# Designing a nanobody against a DUF448 protein

The target is a DUF448 domain-containing protein from Actinomycetota.

Target sequence: MQGVDSGPVQSPEPTPARTCVGCRTRTTKVDLLRVVVDGDEFVADRQGRLTGRGAYLHPNRECFELAVRRKALFRALRVSGQTRLDRLTAMFAAQE

Starting nanobody, numbered sequentially along the chain: EVQLVESGGGLVQAGGSLRLSCVASGITISDSLMAWYRQPPGNERDWVATIFSGSISYADSVKGRFTVSRDNAKNTLYLQMNSLEPEDTATYYCWDLFNNIWGQGTLVTVSS

Backbone model:
């Protein structure tokens, strides 16, 4: 019986955990912004209504900067560098 | 220290052209996400254009009339504005995401 894993996680989570693609910290999903690709641009999916692959990000400039610098959104959502960042970026340009 | 300085604004007749410059120091603009924003008098700041990693995107209201370019040797970002309209009247700012730094802005006034 050598292929059996060390046992299942027993506690159901009322709020699933996700990893921020910027800082790479695992935290509760409610603290993170879901980002998806819609057409040719990255968009914030605040209500969870958009279909497709999602990436998760702390909604602050520091984590957004890390994600952009590392090209983490492109990698996580498996899209080209031609995918537009402008709409998502605008959310953080006003956050003085 | 990172600093952005815009210049090239002025008064121009509708249909005219202007070229704005944003000179950067303390960063290499080709390694950053840079953007142009504008703030019409009495209004909020609006996105104009973004350049990142060889890609440039434009707001629909300026597409085909405005062109972003850069001169890496001078560490300078440009905004060439053609076919200017009175609605383009605004203070134009450049912005650097990675340092969250805005320039002081340069005023463009388009008269009819």
């Amino acid at each position: 019986m050598q292929g059996v894993d060390s046992g299942p996680v027993q506690s159901p989570e009322p709020t699933p955990a996700r990893t921020c693609v910027g800082c790479r910290t695992r935290t509760t999903k409610v603290d993170l912004l879901r980002v998806v690709v819609d057409g040719d641009e990255f968009v914030a999916d605040r209500q969870g209504r958009l279909t497709g692959r999602g990436a998760y990000l702390h909604p602050n400039r520091e984590c957004f900067e890390l994600a952009v610098r590392r090209k983490a959104l492109f990698r996580a959502l498996r899209v080209s560098g031609q995918t537009r960042l402008d709409r998502l970026t605008a959310m953080f340009a006003a956050q003085e | 220290e990172v600093q952005l300085v815009e210049s090239g604004g002025g008064l121009v007749q509708a249909g005219g052209s202007l070229r704005l410059s944003c000179v950067a120091s303390g960063i290499t603009i080709s390694d950053s996400l840079m953007a142009w924003y504008r703030q019409p008098p009495g209004n909020e700041r609006d996105w104009v254009a973004t350049i990142f990693s060889g890609s440039i995107s434009y707001a629909d209201s300026v597409k085909g009339r405005f062109t972003v370019s850069r001169d890496n040797a001078k560490n300078t970002l440009y905004l060439q504005m053609n076919s200017l309209e009175p609605e383009d009247t605004a203070t134009y700012y450049c912005w650097d995401l990675f340092n969250n730094i805005w320039g002081q802005g340069t005023l463009v006034t388009v008269s009819s």

All structures and binding outcomes here are computed, not measured.

## 1. What happens with S57A in CDR2 and N100S in CDR3?

Result: Predicted affinity falls sharply. In the starting design, the binder's Asn100 lies against the target's Arg61 and hydrogen-bonds to it, while Ser57 only grazes the target's Arg84 and Asp86. Serine may be too short to reach Arg61, and alanine removes the hydroxyl at 57. The mutant has no reliable pose, so the two effects cannot be separated.

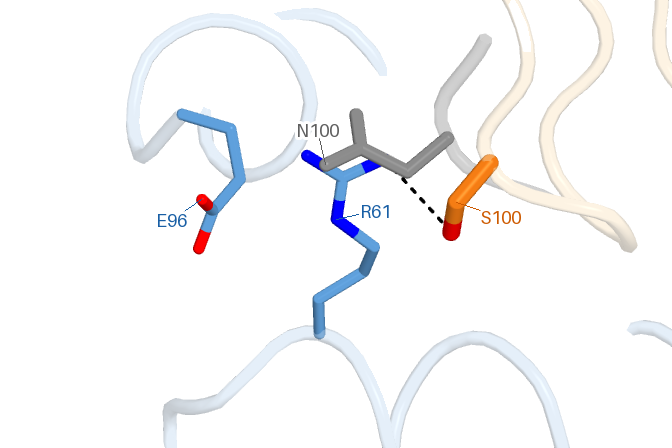
N100S beside the target's Arg61 and Glu96, with the old side chain in gray, the new one in orange and target residues in blue. Here and below, any dashes link polar atoms that lie close in one sampled model; the text goes by what most predictions agree on, which may be fewer bonds.

## 2. How does the nanobody respond to S57N with F98D?

Result: Again, predicted affinity drops steeply. The binder's Phe98, in CDR3, rests on the target's helical residues Glu65, Val68 and Arg69. Aspartate gives up that broad nonpolar surface and would put a negative charge near Glu65. This is a plausible cause, but Asn57 may contribute, and the mutant cannot be placed with confidence.

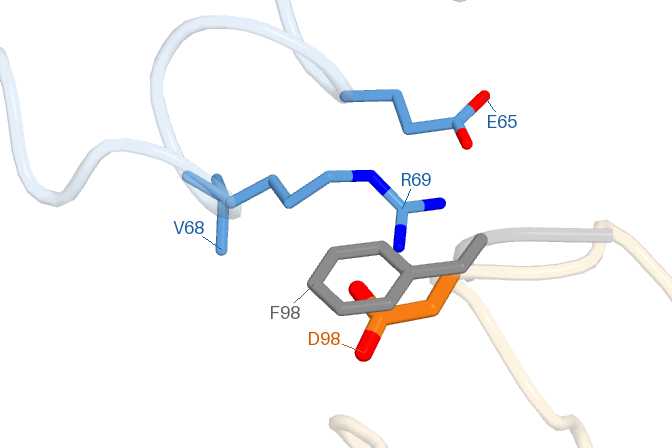
F98D overlaid on the earlier pose, near the target's Glu65, Val68 and Arg69.

## 3. What does L97P do in CDR3?

Result: This single mutation brings a large fall in predicted affinity. The binder's Leu97 makes hydrophobic contact with the target's Phe64 and Val68. Proline has less reach, restricts the backbone and lacks an amide hydrogen, so it could disturb both the contact and the loop. No dependable pose emerges.

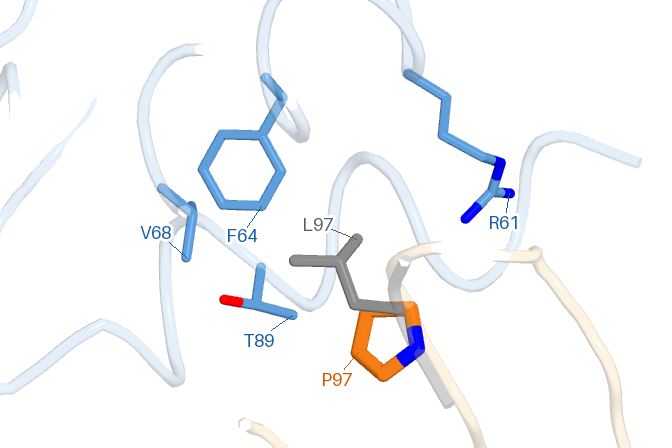
L97P overlaid on the earlier pose, with the target's Arg61, Phe64, Val68 and Thr89.

## 4. What if F52R in CDR2 is paired with N100S?

Result: The mutant falls far below the running best in predicted affinity. The binder's Phe52 covers the target's Val68 and Leu85, a greasy patch that offers little to a charged arginine. Ser100 may also forfeit the bond to the target's Arg61. With the binding mode uncertain, either could be responsible.

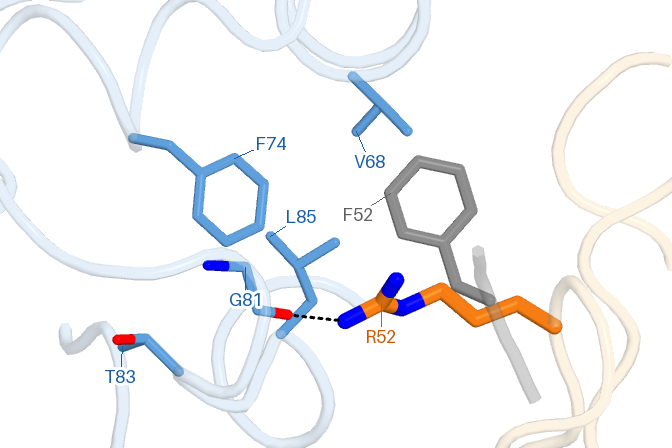
F52R among the target's Val68, Phe74, Gly81, Thr83 and Leu85.

## 5. How does L97I fare?

Result: Predicted affinity falls a long way. Isoleucine is as large and hydrophobic as leucine, but it branches closer to the backbone, and the mutant finds no convincing pose. Taken with proline, this suggests that the site by the target's Phe64 and Val68 depends on leucine's shape or the loop conformation it allows.

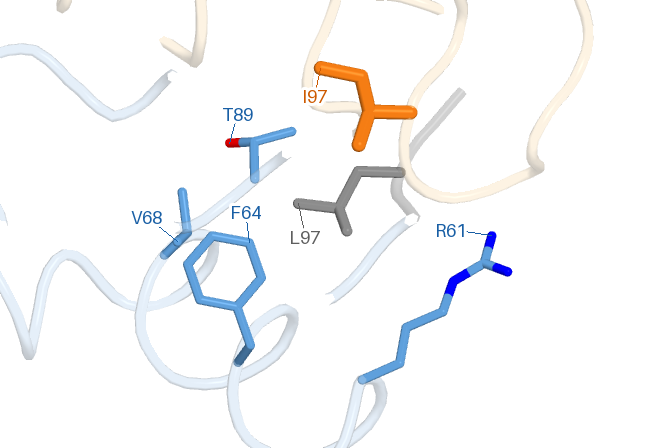
L97I next to the target's Arg61, Phe64, Val68 and Thr89.

## 6. What comes of L33Y in CDR1 and W95M in CDR3?

Result: Predicted affinity is about unchanged, and the starting design remains the running best. The pose, however, is different.

Originally, the binder's Leu33 skims the target's Val68, Leu85 and Thr89, and Trp95 leans on Thr89 and Ala93. In the mutant, Tyr33 meets the target's own Leu33, Pro59 and Met91, and hydrogen-bonds to Gln95 and the Pro59 backbone. The binder's Met95 holds no lasting contact. Because the nanobody has moved, this says little about how either residue suits the original site.

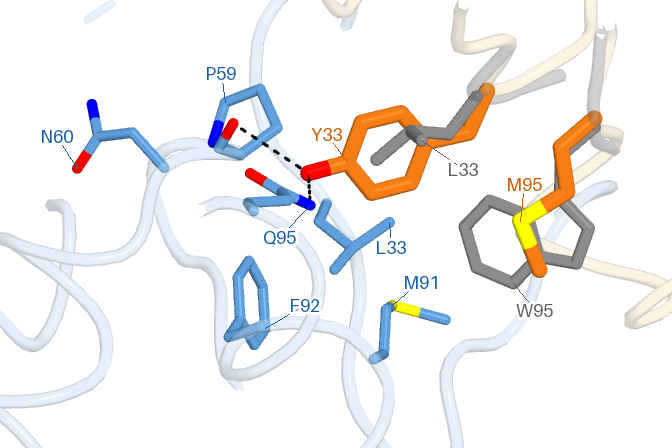
L33Y and W95M, with the old binder overlaid on the new pose, near the target's Leu33, Pro59, Met91 and Gln95.

## 7. What is the effect of F98W?

Result: There is a steep loss of predicted affinity. Tryptophan keeps the aromatic character of the binder's Phe98, yet the mutant has no trustworthy pose. Its double ring may fit poorly across the target's Glu65, Val68 and Arg69, so aromaticity alone appears insufficient.

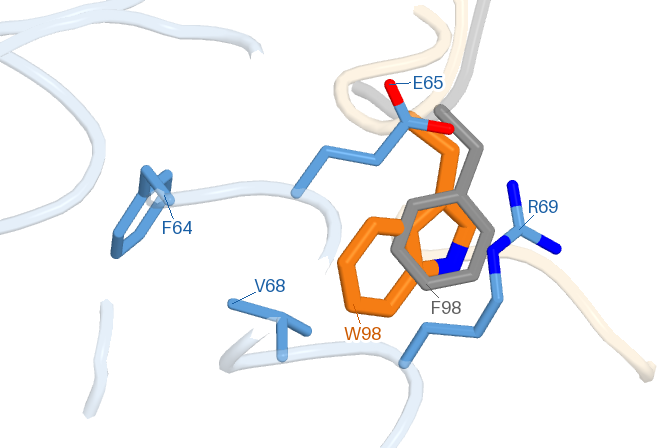
F98W overlaid on the earlier pose, by the target's Phe64, Glu65, Val68 and Arg69.

## 8. What does T50N change in CDR2?

Result: Predicted affinity falls. The binder's Thr50 only brushes the target's Asp86, and the mutant's placement is uncertain, so the contacts do not explain the loss. Threonine suits beta strands better than asparagine does and may help support the binding face.

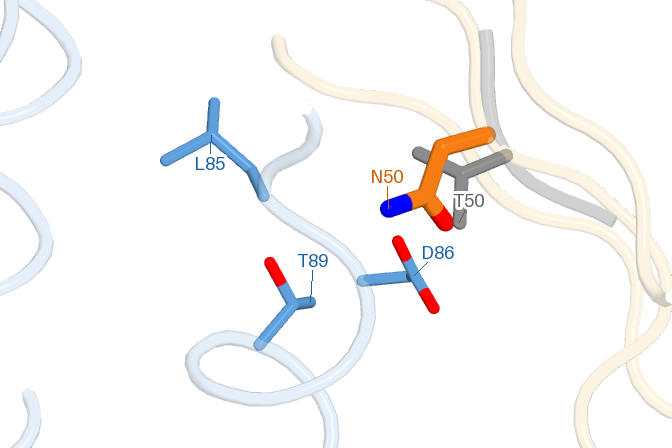
T50N near the target's Leu85, Asp86 and Thr89.

## 9. How do F52I and N100Y work together?

Result: The pair lowers predicted affinity greatly and leaves the pose unresolved. Isoleucine keeps binder position 52 hydrophobic but lacks the flat ring that covers the target's Val68 and Leu85. Tyrosine replaces the compact amide bonded to the target's Arg61 with something much bulkier. Either could spoil the fit.

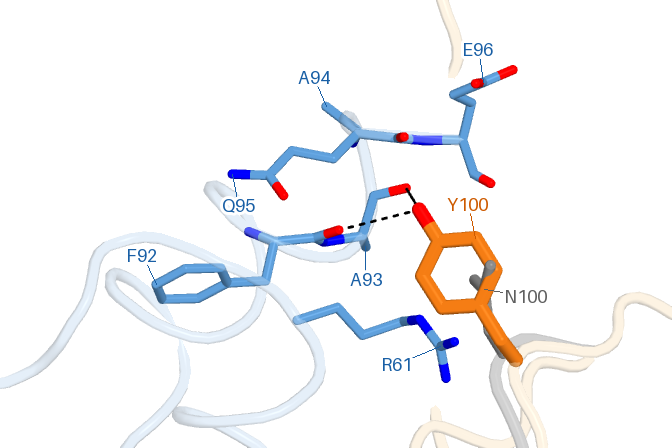
N100Y with the target's Arg61, Phe92, Ala93 and Glu96.

## 10. What follows from S57D and N100R?

Result: Predicted affinity goes down, and no clear binding mode emerges. Both mutations add charge in mixed surroundings. The binder's Asp57 could pair with the target's Arg84 but be repelled by Asp86, while Arg100 would put a positive charge beside the target's Arg61, where asparagine made a hydrogen bond.

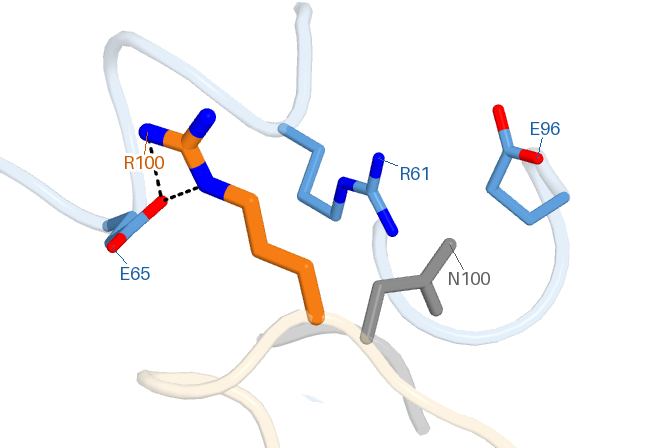
N100R near the target's Arg61, Glu65 and Glu96.

## 11. Where does L33F lead?

Result: It leads to lower predicted affinity. The binder's Leu33 sits just within reach of the target's Val68, Leu85 and Thr89, but a larger side chain yields no settled pose. Since the Tyr33 mutant bound elsewhere in the model, an aromatic ring may be awkward at this site.

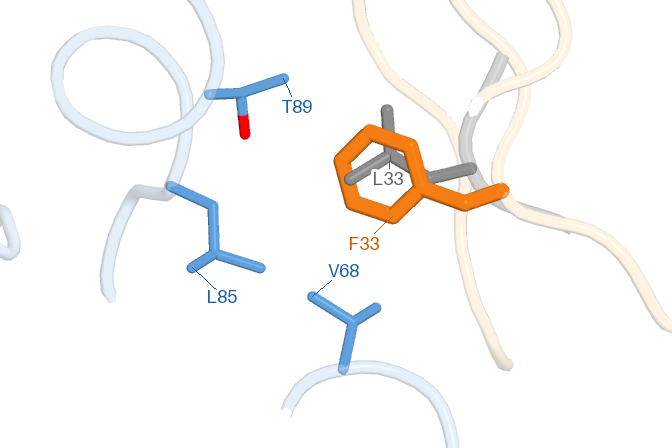
L33F facing the target's Val68, Leu85 and Thr89.

## 12. What about S55N in CDR2 with N99H in CDR3?

Result: Predicted affinity rises, and this mutant becomes the running best, carrying both mutations forward. The binder's Ser55 only grazed the target loop at Gly81 and Gln82. Asn55 hydrogen-bonds to the Gly81 backbone and nestles against Gln82, probably because its amide reaches farther than serine's hydroxyl.

Binder position 99 has no persistent target contact before or after. The contacts therefore point to Asn55, though an indirect effect of His99 cannot be excluded.

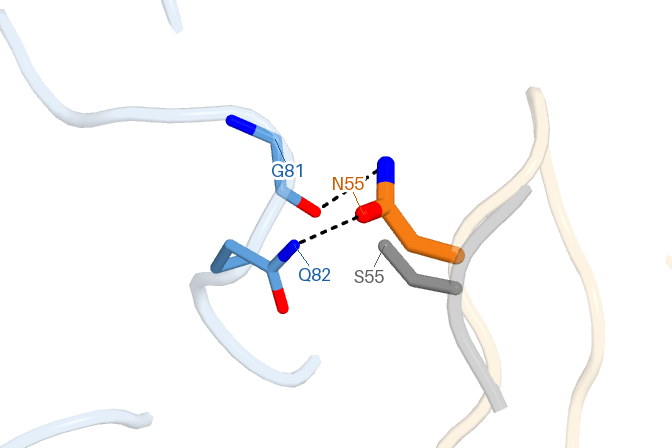
S55N beside the target's Gly81 and Gln82.

## 13. How does the running best take F52W and F98Y?

Result: Predicted affinity plunges. In the running best, the binder's Phe52 fits among the target's Val68, Lys71, Phe74 and Leu85, and Phe98 still lies across Glu65, Val68 and Arg69. Tryptophan adds bulk at the first site and tyrosine a hydroxyl at the second. One or both rings may have little spare room, but there is no reliable pose to show which.

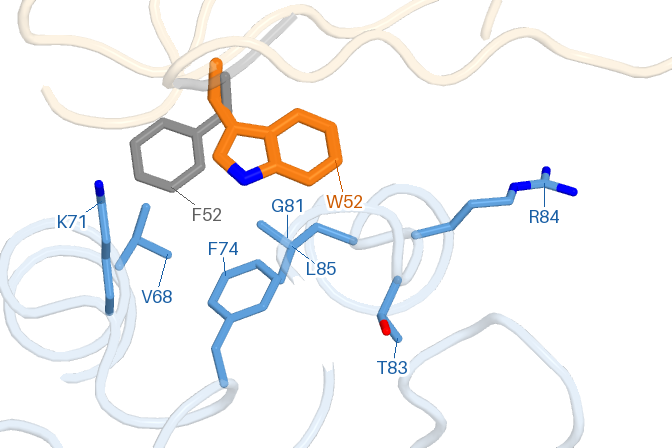
F52W overlaid on the earlier pose, among the target's Val68, Lys71, Phe74 and Leu85.

## 14. What does S53Q do in CDR2?

Result: The mutation raises predicted affinity, and Gln53 joins the running best. Like serine, it hydrogen-bonds to the target's Lys71. The gains appear elsewhere: the binder's Asn55 adds a bond to the target's Thr83 backbone, Trp95 reaches Phe92, and framework residue Arg45 meets Gln95. The longer side chain may let the nanobody settle differently while keeping hold of the lysine.

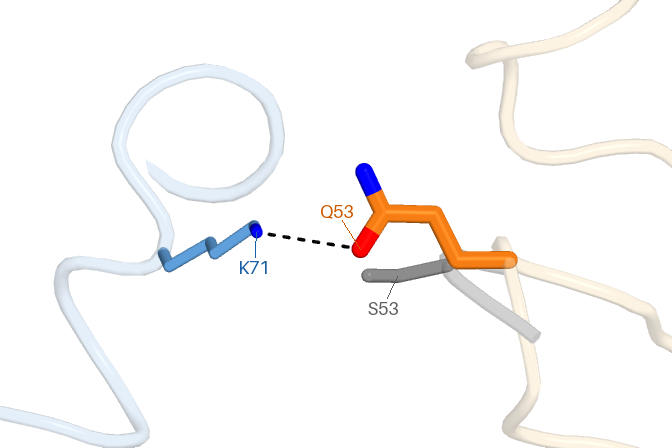
S53Q and the target's Lys71.

## 15. What happens when L33I is combined with S57R?

Result: A large drop in predicted affinity follows, and the pose becomes uncertain. By now the binder's Leu33 presses against the target's Val68 and Leu85, and Ser57 against Arg84 and Asp86. Isoleucine reshapes the hydrophobic contact, while arginine brings bulk and a like charge toward Arg84. Neither is tested alone.

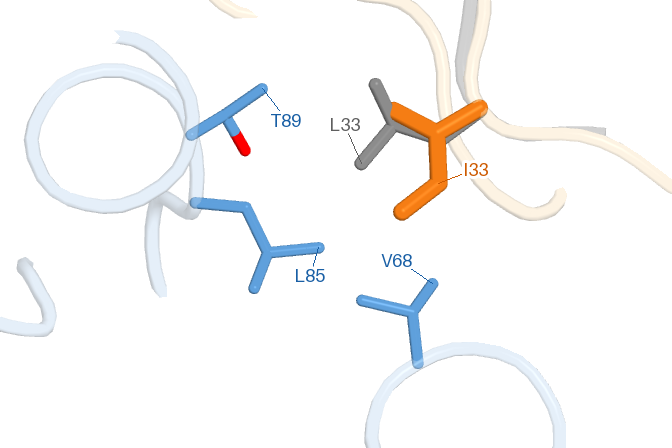
L33I overlaid on the earlier pose, with the target's Val68, Leu85 and Thr89.

## 16. What do Q53Y and W95L do?

Result: Predicted affinity climbs sharply, and both mutations enter the running best. Locally, each gives something up. The binder's Tyr53 loses the bond to the target's Lys71 and has no stable contact. Leu95 only skims Thr89 and Ala93, whereas tryptophan lay against both and against Phe92.

The interface rearranges around them. The binder's Asp31, in CDR1, gains a salt bridge and a backbone hydrogen bond with the target's Arg69, and Leu33 shifts from Val68 to Phe64. The binder's Leu97 also leaves Val68, and Arg45 leaves Gln95. A smaller residue at 95 may let the nanobody tilt toward Arg69, although Tyr53 could share the credit.

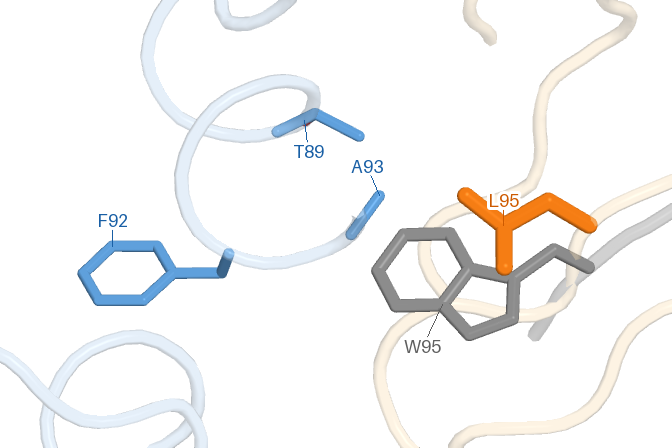
W95L near the target's Thr89, Phe92 and Ala93.

## 17. What is the outcome of S57A with L95W?

Result: Predicted affinity falls heavily. The binder's Trp95 regains the target's Thr89, Phe92 and Ala93, and Ala57 touches Asp86 as well as serine's partner Arg84. The binder's Tyr37 meets Ala93, Tyr53 meets Lys71, and Leu97 returns to Val68.

However, Asp31 loses its salt bridge and hydrogen bond to the target's Arg69, and the binder's Leu33 leaves Phe64. This happens with Tyr53 still present, supporting the idea that bulk at 95 blocks the favored arrangement, though S57A may also matter. Extra contacts need not mean a better design.

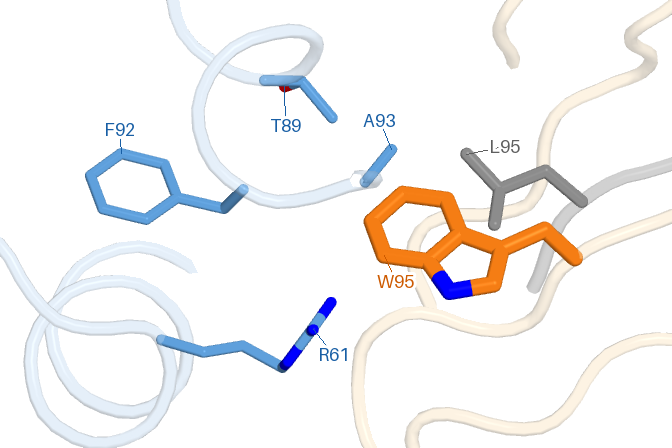
L95W with the target's Arg61, Thr89, Phe92 and Ala93.

## 18. How do T50I and F52R fare in CDR2?

Result: The mutant has far lower predicted affinity and no dependable pose. Isoleucine removes a hydroxyl from binder position 50, at the fringe of the target's Asp86 and Thr89. Arginine again replaces the ring on the target's Val68 and Leu85. Both F52R mutants fare poorly, consistent with a nonpolar site, but each carries another mutation.

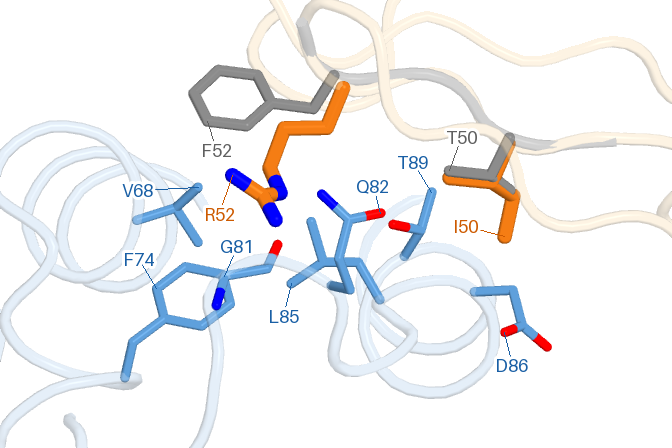
F52R and T50I overlaid on the earlier pose, near the target's Val68, Leu85, Asp86 and Thr89.

## 19. What does F98H do?

Result: Predicted affinity falls sharply, and the mutant cannot be positioned reliably. Histidine is smaller and more polar than the binder's Phe98, and probably covers the target's Glu65, Val68 and Arg69 less well. Along with aspartate, tryptophan and tyrosine, it suggests that both size and a nonpolar ring matter here.

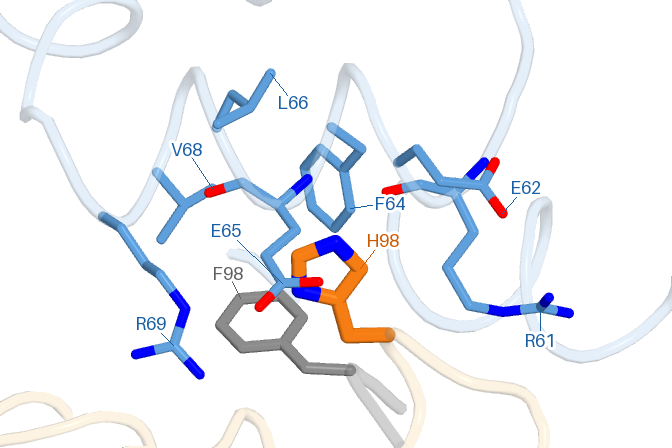
F98H overlaid on the earlier pose, by the target's Glu65, Val68 and Arg69.

## What this target wants from a binder

The best design is mutant 16, which differs from the start by S53Y, S55N, W95L and N99H. It has far higher predicted affinity and a confidently modelled interface.

Final sequence: EVQLVESGGGLVQAGGSLRLSCVASGITISDSLMAWYRQPPGNERDWVATIFYGNISYADSVKGRFTVSRDNAKNTLYLQMNSLEPEDTATYYCLDLFHNIWGQGTLVTVSS

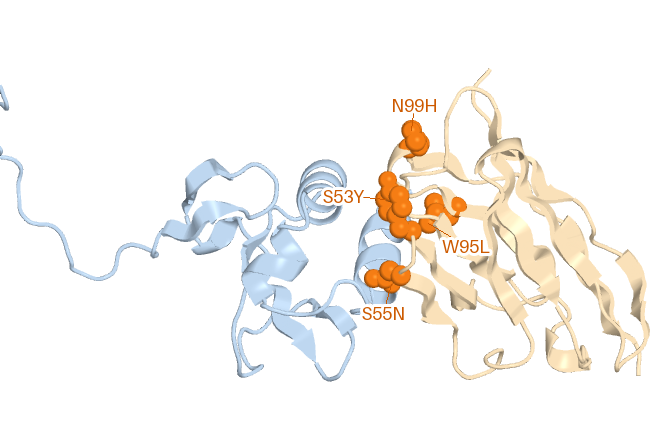
The final complex, with the target in pale blue, the binder in pale orange and the side chains that differ from the start as orange spheres.

The predictions favor a closely fitted hydrophobic core. The binder's Phe52 covers the target's Val68 and Leu85, and Phe98 spans Glu65, Val68 and Arg69. Leu33 meets Phe64, Leu85 and Thr89, while Leu97 contacts Arg61, Phe64, Thr89, Phe92 and Ala93. The evidence for keeping these side chains is clearest at 97 and 98, where even conservative single mutations lower predicted affinity sharply.

Around that core, the models favor short polar side chains: the binder's Asp31 pairing with the target's Arg69, Asn55 bonding to the Gly81 and Thr83 backbone, and Asn100 bonding to Arg61. Ser57 and framework residue Trp47 lie against the target's Arg84, and Thr50 is best left alone. Leucine at 95 is favored alongside Tyr53, apparently for the arrangement it permits.

The predictions argue against reshaping the core leucines and phenylalanines, adding charge at 52, 57 or 100, and restoring bulk at 95 at the expense of the salt bridge to the target's Arg69.